# Side-chain edits in a minibinder against GEO10396p1

An asparagine stands at the end of a helix on the fruit fly protein GEO10396p1, its amide able both to donate and to accept hydrogen bonds. Beside it runs a largely helical surface of leucine, isoleucine, methionine and phenylalanine side chains, bordered by charged residues. A 79-residue minibinder meets this site with two helices and the loop between them. All structures and binding outcomes described here are predicted by computation, and none comes from an experiment.

Target sequence: MSSSSSEAIQLQTNDGVIHTVDMRFALQICPVRNMIMQERQKNLHTDDVIPLPRVDAKNLRFIIKWWTSVQNLDENLLTMGKRKLKQLLTAEHANHQFLLQIILAADYLQMEKFLLISTHLMADALNECESVEEIRRKFFWNKV

Starting binder sequence: MKSRRQEAVEFLARLYKALIEVAEEKGSDLSPRELLQLSYILAIEFYGDNPEDMSDEEFERKAAEKGLPIEFVREVLAA

The two are predicted to dock like this:
Amino acid sequence: MSSSSSEAIQLQTNDGVIHTVDMRFALQICPVRNMIMQERQKNLHTDDVIPLPRVDAKNLRFIIKWWTSVQNLDENLLTMGKRKLKQLLTAEHANHQFLLQIILAADYLQMEKFLLISTHLMADALNECESVEEIRRKFFWNKV
Amino acid sequence: MKSRRQEAVEFLARLYKALIEVAEEKGSDLSPRELLQLSYILAIEFYGDNPEDMSDEEFERKAAEKGLPIEFVREVLAA
């Protein structure tokens, strides 16, 4: 019998990787929160792995890292959360396509706070460009 | 399950709103029309453009429901 604690949930990303995440994070992602609440209401006692068919492991790990760095910043989440996101992207040497990928993952996960912050960061990057042609070069020309 | 064009509309609306807010806060050389065109390019690049999924007329209507300026959406779709 698995010894998964009542404070941990197993998520499977679309590349087959299984991630054990704490309950505090799991409750931040709407589809998972809804499933947990339904299981509690019906008093079900299963430790099912919850699939995330539209999220890969790299994106999920990055989102968890961001959430961990900001989980105590409720009042200043937009400003401080955006600063932390910039720091993490820089540390990972991430390009703008990676930022787009994590935005789309967070949209699937319905993480509204992350979406607000990450979309504003994307908007910052786009607003720094001098033309539509520059944006096409930066986001699409390096596409493989 | 949402269609790919519906996902593009939702992304477009979110990104356009963020771009307008950033442009108002920090200034921008791009007009709101250019900012919408930019947002549309990103939405279509990522989700694809598939009129069989959702017609241009339905795309326009759903974009208007999300608060996008309808005259600019028409220009973007016509391009």

Each mutant is made from, and compared with, the working design, meaning the highest-ranked binder up to that point. All edits are to the binder.

1. Leu19 to Ser, in helix 1, ranks far better than the starting design. The leucine rests against the target's Ala123 and Leu126, whereas the serine makes a backbone hydrogen bond to the target's Asn127. The binder's loop adjusts too: Gly27 loses its backbone bond to that asparagine, and Leu30 moves against it. A smaller residue probably lets helix 1 settle more comfortably on the target. This mutant becomes the working design.

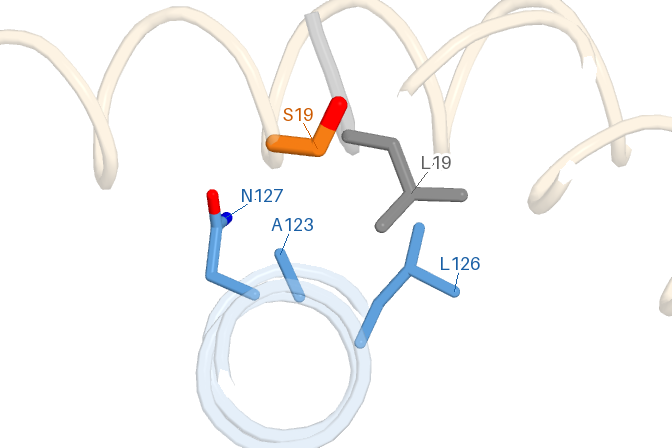
Leu19 to Ser beside target Ala123, Leu126 and Asn127, with the old side chain gray, the new one orange and the target's residues blue. Only one of the repeated predictions is pictured each time, with dashes for its possible hydrogen bonds; only those that persist from model to model count as bonds in the text.

2. Arg14 to Gln with Ser19 to Ala, both in helix 1, scores far below the working design. Before the edits, Arg14 forms a salt bridge with target Asp107 and lies against target Leu115, while Ser19 bonds to target Asn127. The mutant cannot be placed reliably on the target. Losing arginine's charge and reach is a plausible cause, but this pair alone cannot separate the two edits.

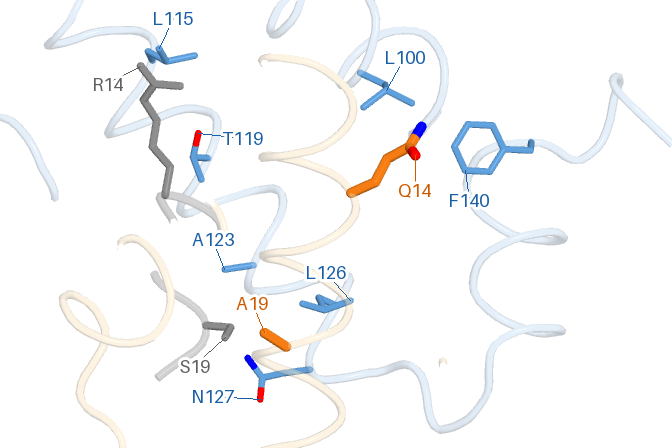
Arg14 to Gln and Ser19 to Ala, laid onto the earlier design's pose, with target residues including Leu115, Thr119, Ala123 and Asn127.

3. Phe46 to Leu, in helix 2, leaves the ranking about the same. The ring touches the target's Leu100 and Leu104, while the smaller leucine reaches only Leu100. Binder Leu42 gains contact with target Leu126, which may offset the loss. The working design keeps Phe46.

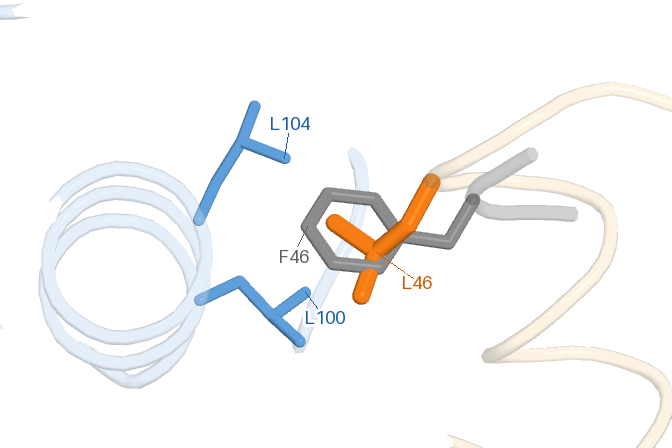
Phe46 to Leu beside target Leu100 and Leu104.

4. Ala18 to Ile, in helix 1, is predicted to bind far worse. Alanine's methyl group fits against the target's Thr119 and His120, and with isoleucine no dependable bound arrangement emerges. The helices probably pass too closely here to admit a larger, branched side chain. Ala18 stays.

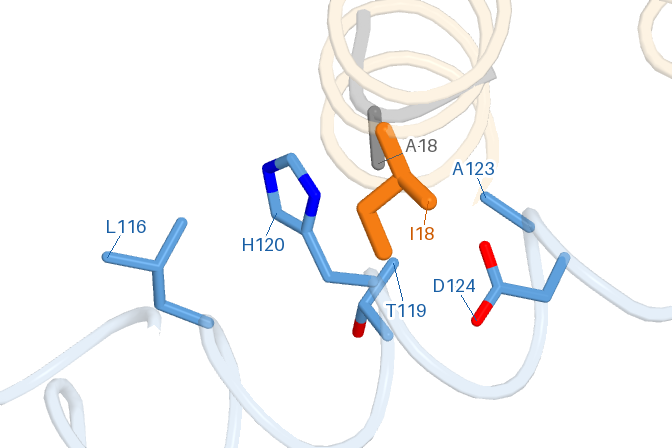
Ala18 to Ile, laid onto the earlier design's pose, with target Leu116, Thr119, His120, Ala123 and Asp124.

5. Leu38 to Ala, in helix 2, comes out ahead in the prediction. Leucine contacts the target's Leu126, Ser131 and Ile135, and alanine retains only Ile135. Nearby, however, binder Asp29, Leu30 and Glu34 come to rest on target Glu130, Ser131 and Val132, respectively. Removing bulk appears to let the binder's loop and the start of helix 2 approach this edge of the site. Ala38 joins Ser19 in the working design.

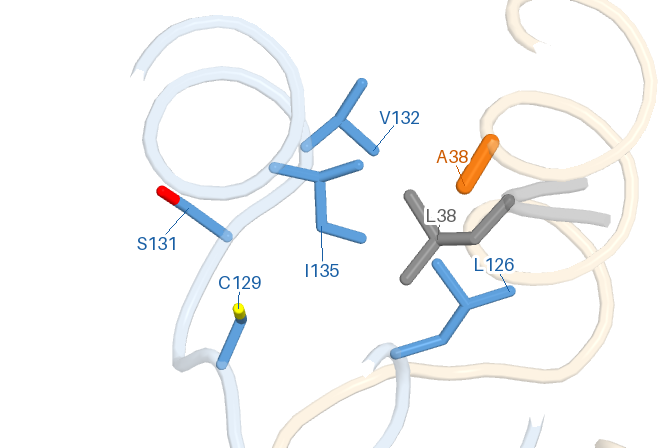
Leu38 to Ala among target Leu126, Cys129, Ser131, Val132 and Ile135.

6. Glu34 to Leu with Leu35 to Arg, early in helix 2, ranks far lower. Glu34 leans on target Val132, which Leu34 only grazes. Arg35 makes a hydrogen bond to target Asn127, which Leu35 hardly reaches, but the binder's loop loses its packing on target Glu130 and Ser131. The new bond may not repay the disturbance along this edge, although neither edit can be blamed individually. Both are dropped.

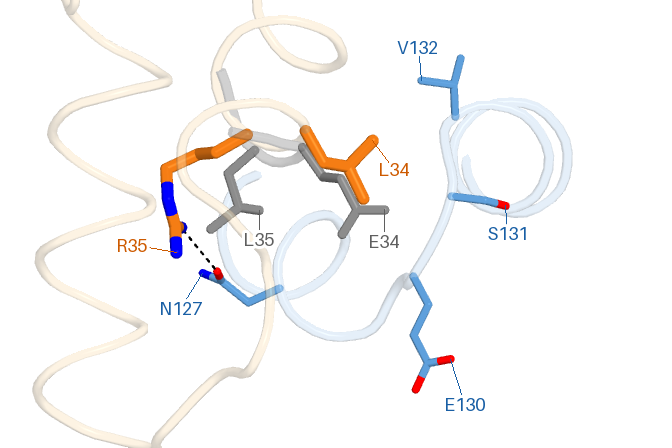
Glu34 to Leu and Leu35 to Arg near target Asn127, Glu130, Ser131 and Val132.

7. Glu34 to Asp with Glu45 to Asn, both in helix 2, scores about level with the working design. The shorter acid at position 34 still meets target Val132. Asn45 stays against target Phe140 and replaces glutamate's salt bridge to target Lys143 with a simple packing contact, suggesting that this charge pair contributes little. Neither edit is kept.

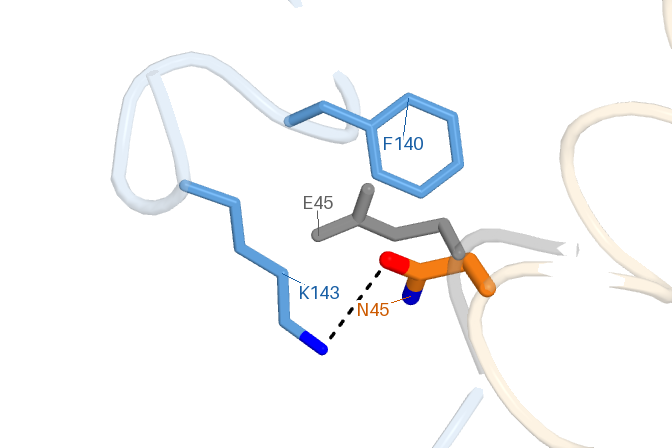
Glu45 to Asn beside target Phe140 and Lys143.

8. Ala18 to Tyr in helix 1, with Gly27 to Asp in the loop, comes out far behind in the prediction. Ala18 sits against target Thr119 and His120, while Gly27 only brushes target Asn127. The mutant has no trustworthy placement and is set aside. Crowding at position 18 would agree with the isoleucine result, though replacing a flexible glycine could also strain the loop.

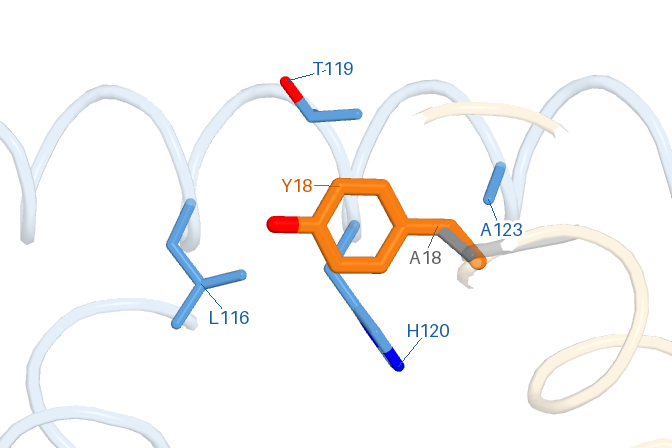
Ala18 to Tyr, laid onto the earlier design's pose, with target Leu116, Thr119, His120 and Ala123.

9. Ala38 to Pro ranks far worse. Both residues touch target Ile135, so the direct contact does not explain the fall. Proline lacks the backbone amide hydrogen that a helix uses for hydrogen bonding, and it may distort helix 2. Consistent with a shift, Asp29 in the binder's loop leaves target Glu130. The alanine is retained.

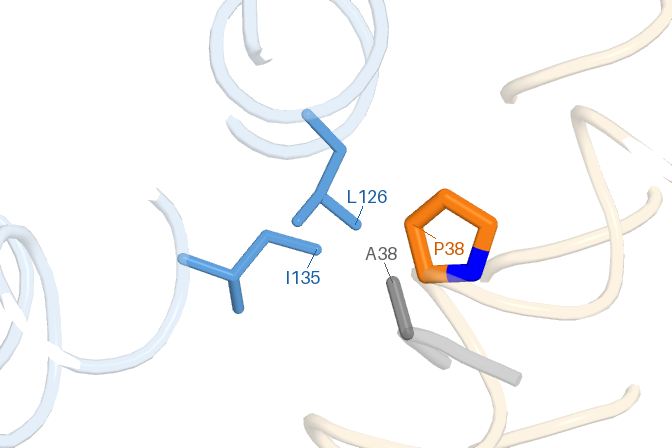
Ala38 to Pro beside target Leu126 and Ile135.

10. Phe11 to Met, in helix 1, is predicted to bind about as well as the working design. The ring lies on the target's Leu100 and Ile103, and the flexible methionine on Ile103 and Asp107. Binder Leu42 gains target Met122, while binder Leu15 loses target Ala123 and Leu126. Gains and losses seem to balance, and the working design is unchanged.

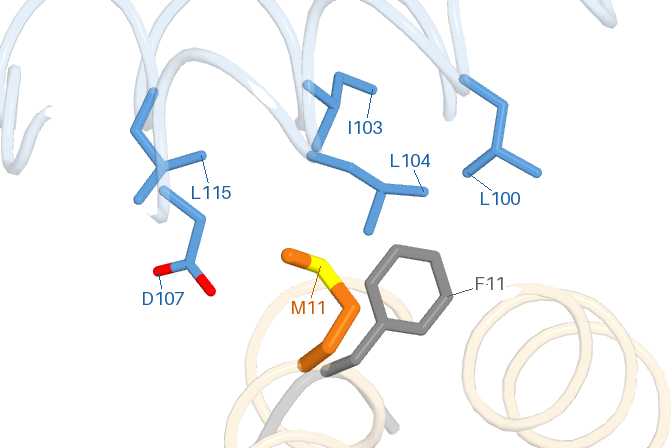
Phe11 to Met among target Leu100, Ile103, Leu104, Asp107 and Leu115.

11. Glu21 to Arg, in helix 1, makes no real difference to the ranking. Glutamate only skims target His120, and arginine finds no lasting partner. Elsewhere, binder Arg14 gains a salt bridge to target Asp107, and binder Ala18 loses contact with His120. Position 21 appears peripheral enough to accept either charge. Glu21 remains.

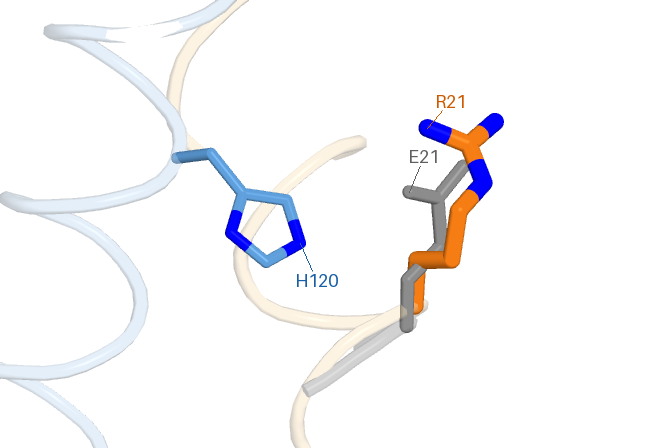
Glu21 to Arg near target His120.

12. Arg14 to Asn with Leu15 to Tyr, in helix 1, scores far below the working design. Arginine's long chain lies along target Leu115 and Thr119, whereas asparagine scarcely reaches Thr119. Leu15 fits among the target's Thr119, Met122, Ala123 and Leu126; tyrosine keeps Thr119 and Met122 but trades the others for Ile103. Lost reach at position 14, an awkward polar ring at 15, or both could be responsible. The pair is discarded.

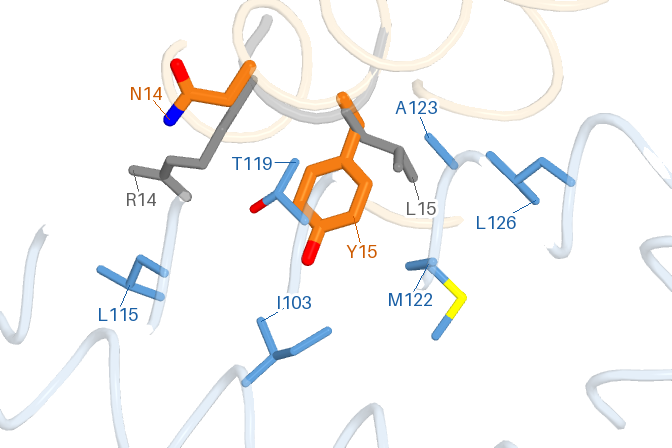
Arg14 to Asn and Leu15 to Tyr with target Ile103, Leu115, Thr119, Met122, Ala123 and Leu126.

13. Phe11 to Met with Phe46 to Leu, one in each contacting helix, ranks higher. Met11 again exchanges target Leu100 for Asp107 while holding Ile103, and this time Leu46 keeps both of the ring's target partners, Leu100 and Leu104. Binder Glu21 gains a hydrogen bond to target His120, and binder Ala38 meets target Leu126. Neither edit helps alone, although the single edit at position 46 is made with Leu38 still present. Replacing both rigid rings may let the helices settle together on the same hydrophobic patch. Both edits enter the working design.

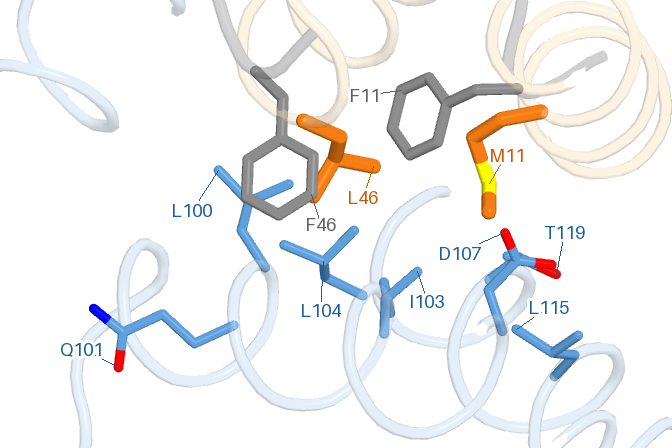
Phe11 to Met and Phe46 to Leu with target residues including Leu100, Ile103, Leu104 and Asp107.

14. Ser19 to Ala ranks about the same. Alanine preserves the backbone hydrogen bond to target Asn127, so the serine hydroxyl appears unnecessary, and small size probably explains serine's advantage over leucine. The result also points to Arg14 to Gln as the likelier cause of the fall in mutant 2, although the surrounding sequence differs. Ser19 is kept.

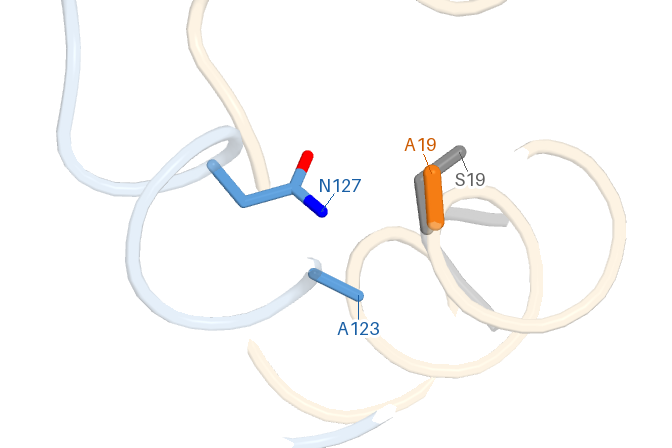
Ser19 to Ala beside target Ala123 and Asn127.

15. Glu45 to Lys, in helix 2, comes out roughly even in the prediction. Glutamate hydrogen-bonds to target Gln97, rests on target Phe140 and pairs with target Lys143. Lysine makes only glancing contact with the target's Leu100, Phe139 and Phe140. As with asparagine here, losing the salt bridge costs little, perhaps because water competes for polar groups at the rim of an interface. The edit is not adopted.

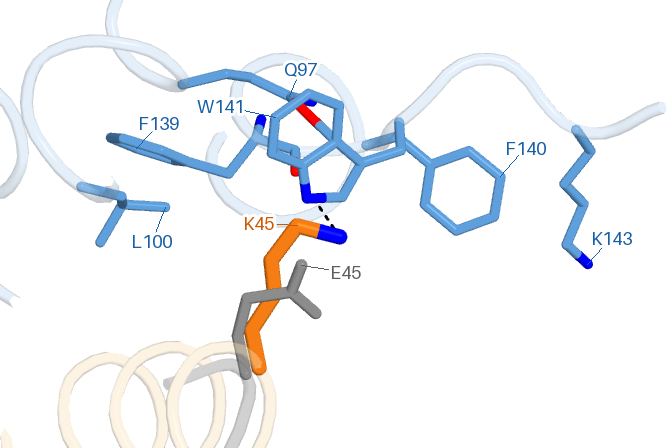
Glu45 to Lys with target residues including Gln97, Leu100, Phe139, Phe140 and Lys143.

16. Met1 to Glu at the amino terminus, with Leu15 to Asp in helix 1, is predicted to bind far worse. Met1 has only a marginal contact with target Arg54, while Leu15 presses against target Thr119 and Met122. No reliable complex is obtained for the mutant. The cost of burying a carboxylate on that largely nonpolar surface is the likelier cause, though the edits are not tested separately. Neither is carried forward.

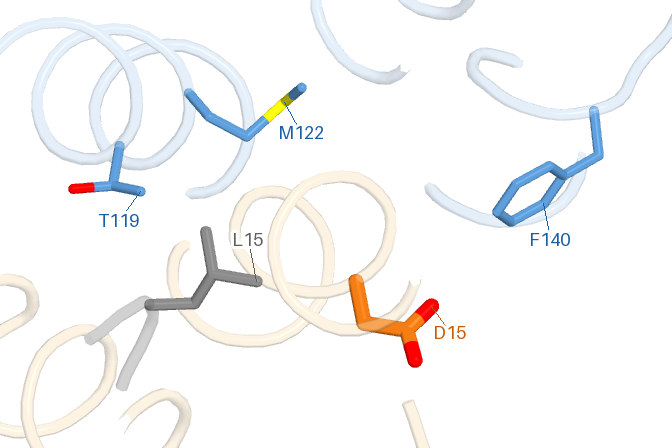
Leu15 to Asp, laid onto the earlier design's pose, with target Thr119, Met122 and Phe140.

The best design overall is mutant 13, which carries Phe11 to Met, Leu19 to Ser, Leu38 to Ala and Phe46 to Leu. It ranks far better than the starting design, and its interface is predicted with confidence.

Final binder sequence: MKSRRQEAVEMLARLYKASIEVAEEKGSDLSPRELLQASYILAIELYGDNPEDMSDEEFERKAAEKGLPIEFVREVLAA

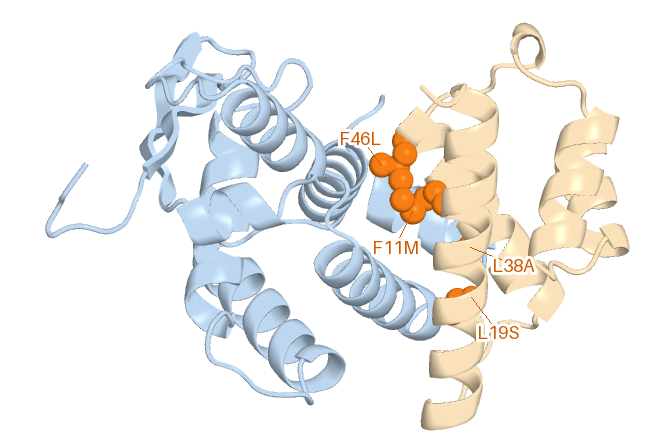
The whole final complex, with the target pale blue, the binder pale orange and the side chains that differ from the start as orange spheres.

Against this target, the predictions favor a hydrophobic face of modest bulk. On helix 1, Met11 and Leu15 cover the target's Ile103, Thr119 and Met122. On helix 2, Leu46 covers the target's Leu100 and Leu104, while the unedited Ile41 and Leu42 lie against its Phe140. Methionine at position 11 and leucine at 46 are favored as a pair. Arg14, which in the final design lies on target Leu115 and pairs with target Glu112, seems worth keeping long and positive, although the evidence for it and for Leu15 comes only from double mutants.

Where the chains run close, the predictions favor small side chains: alanine at binder position 18, serine or alanine at 19, and alanine at 38. With these in place, the target's Asn127 forms hydrogen bonds with the binder's backbone at position 19 and with its loop residue Ser28. Binder positions 21 and 45 tolerate either charge. The edits to avoid are those that add bulk at 18 or 19 or put proline at 38, and probably those that shorten Arg14, place a charge or a large polar ring at 15, or draw the binder's loop away from the target's Glu130 and Ser131.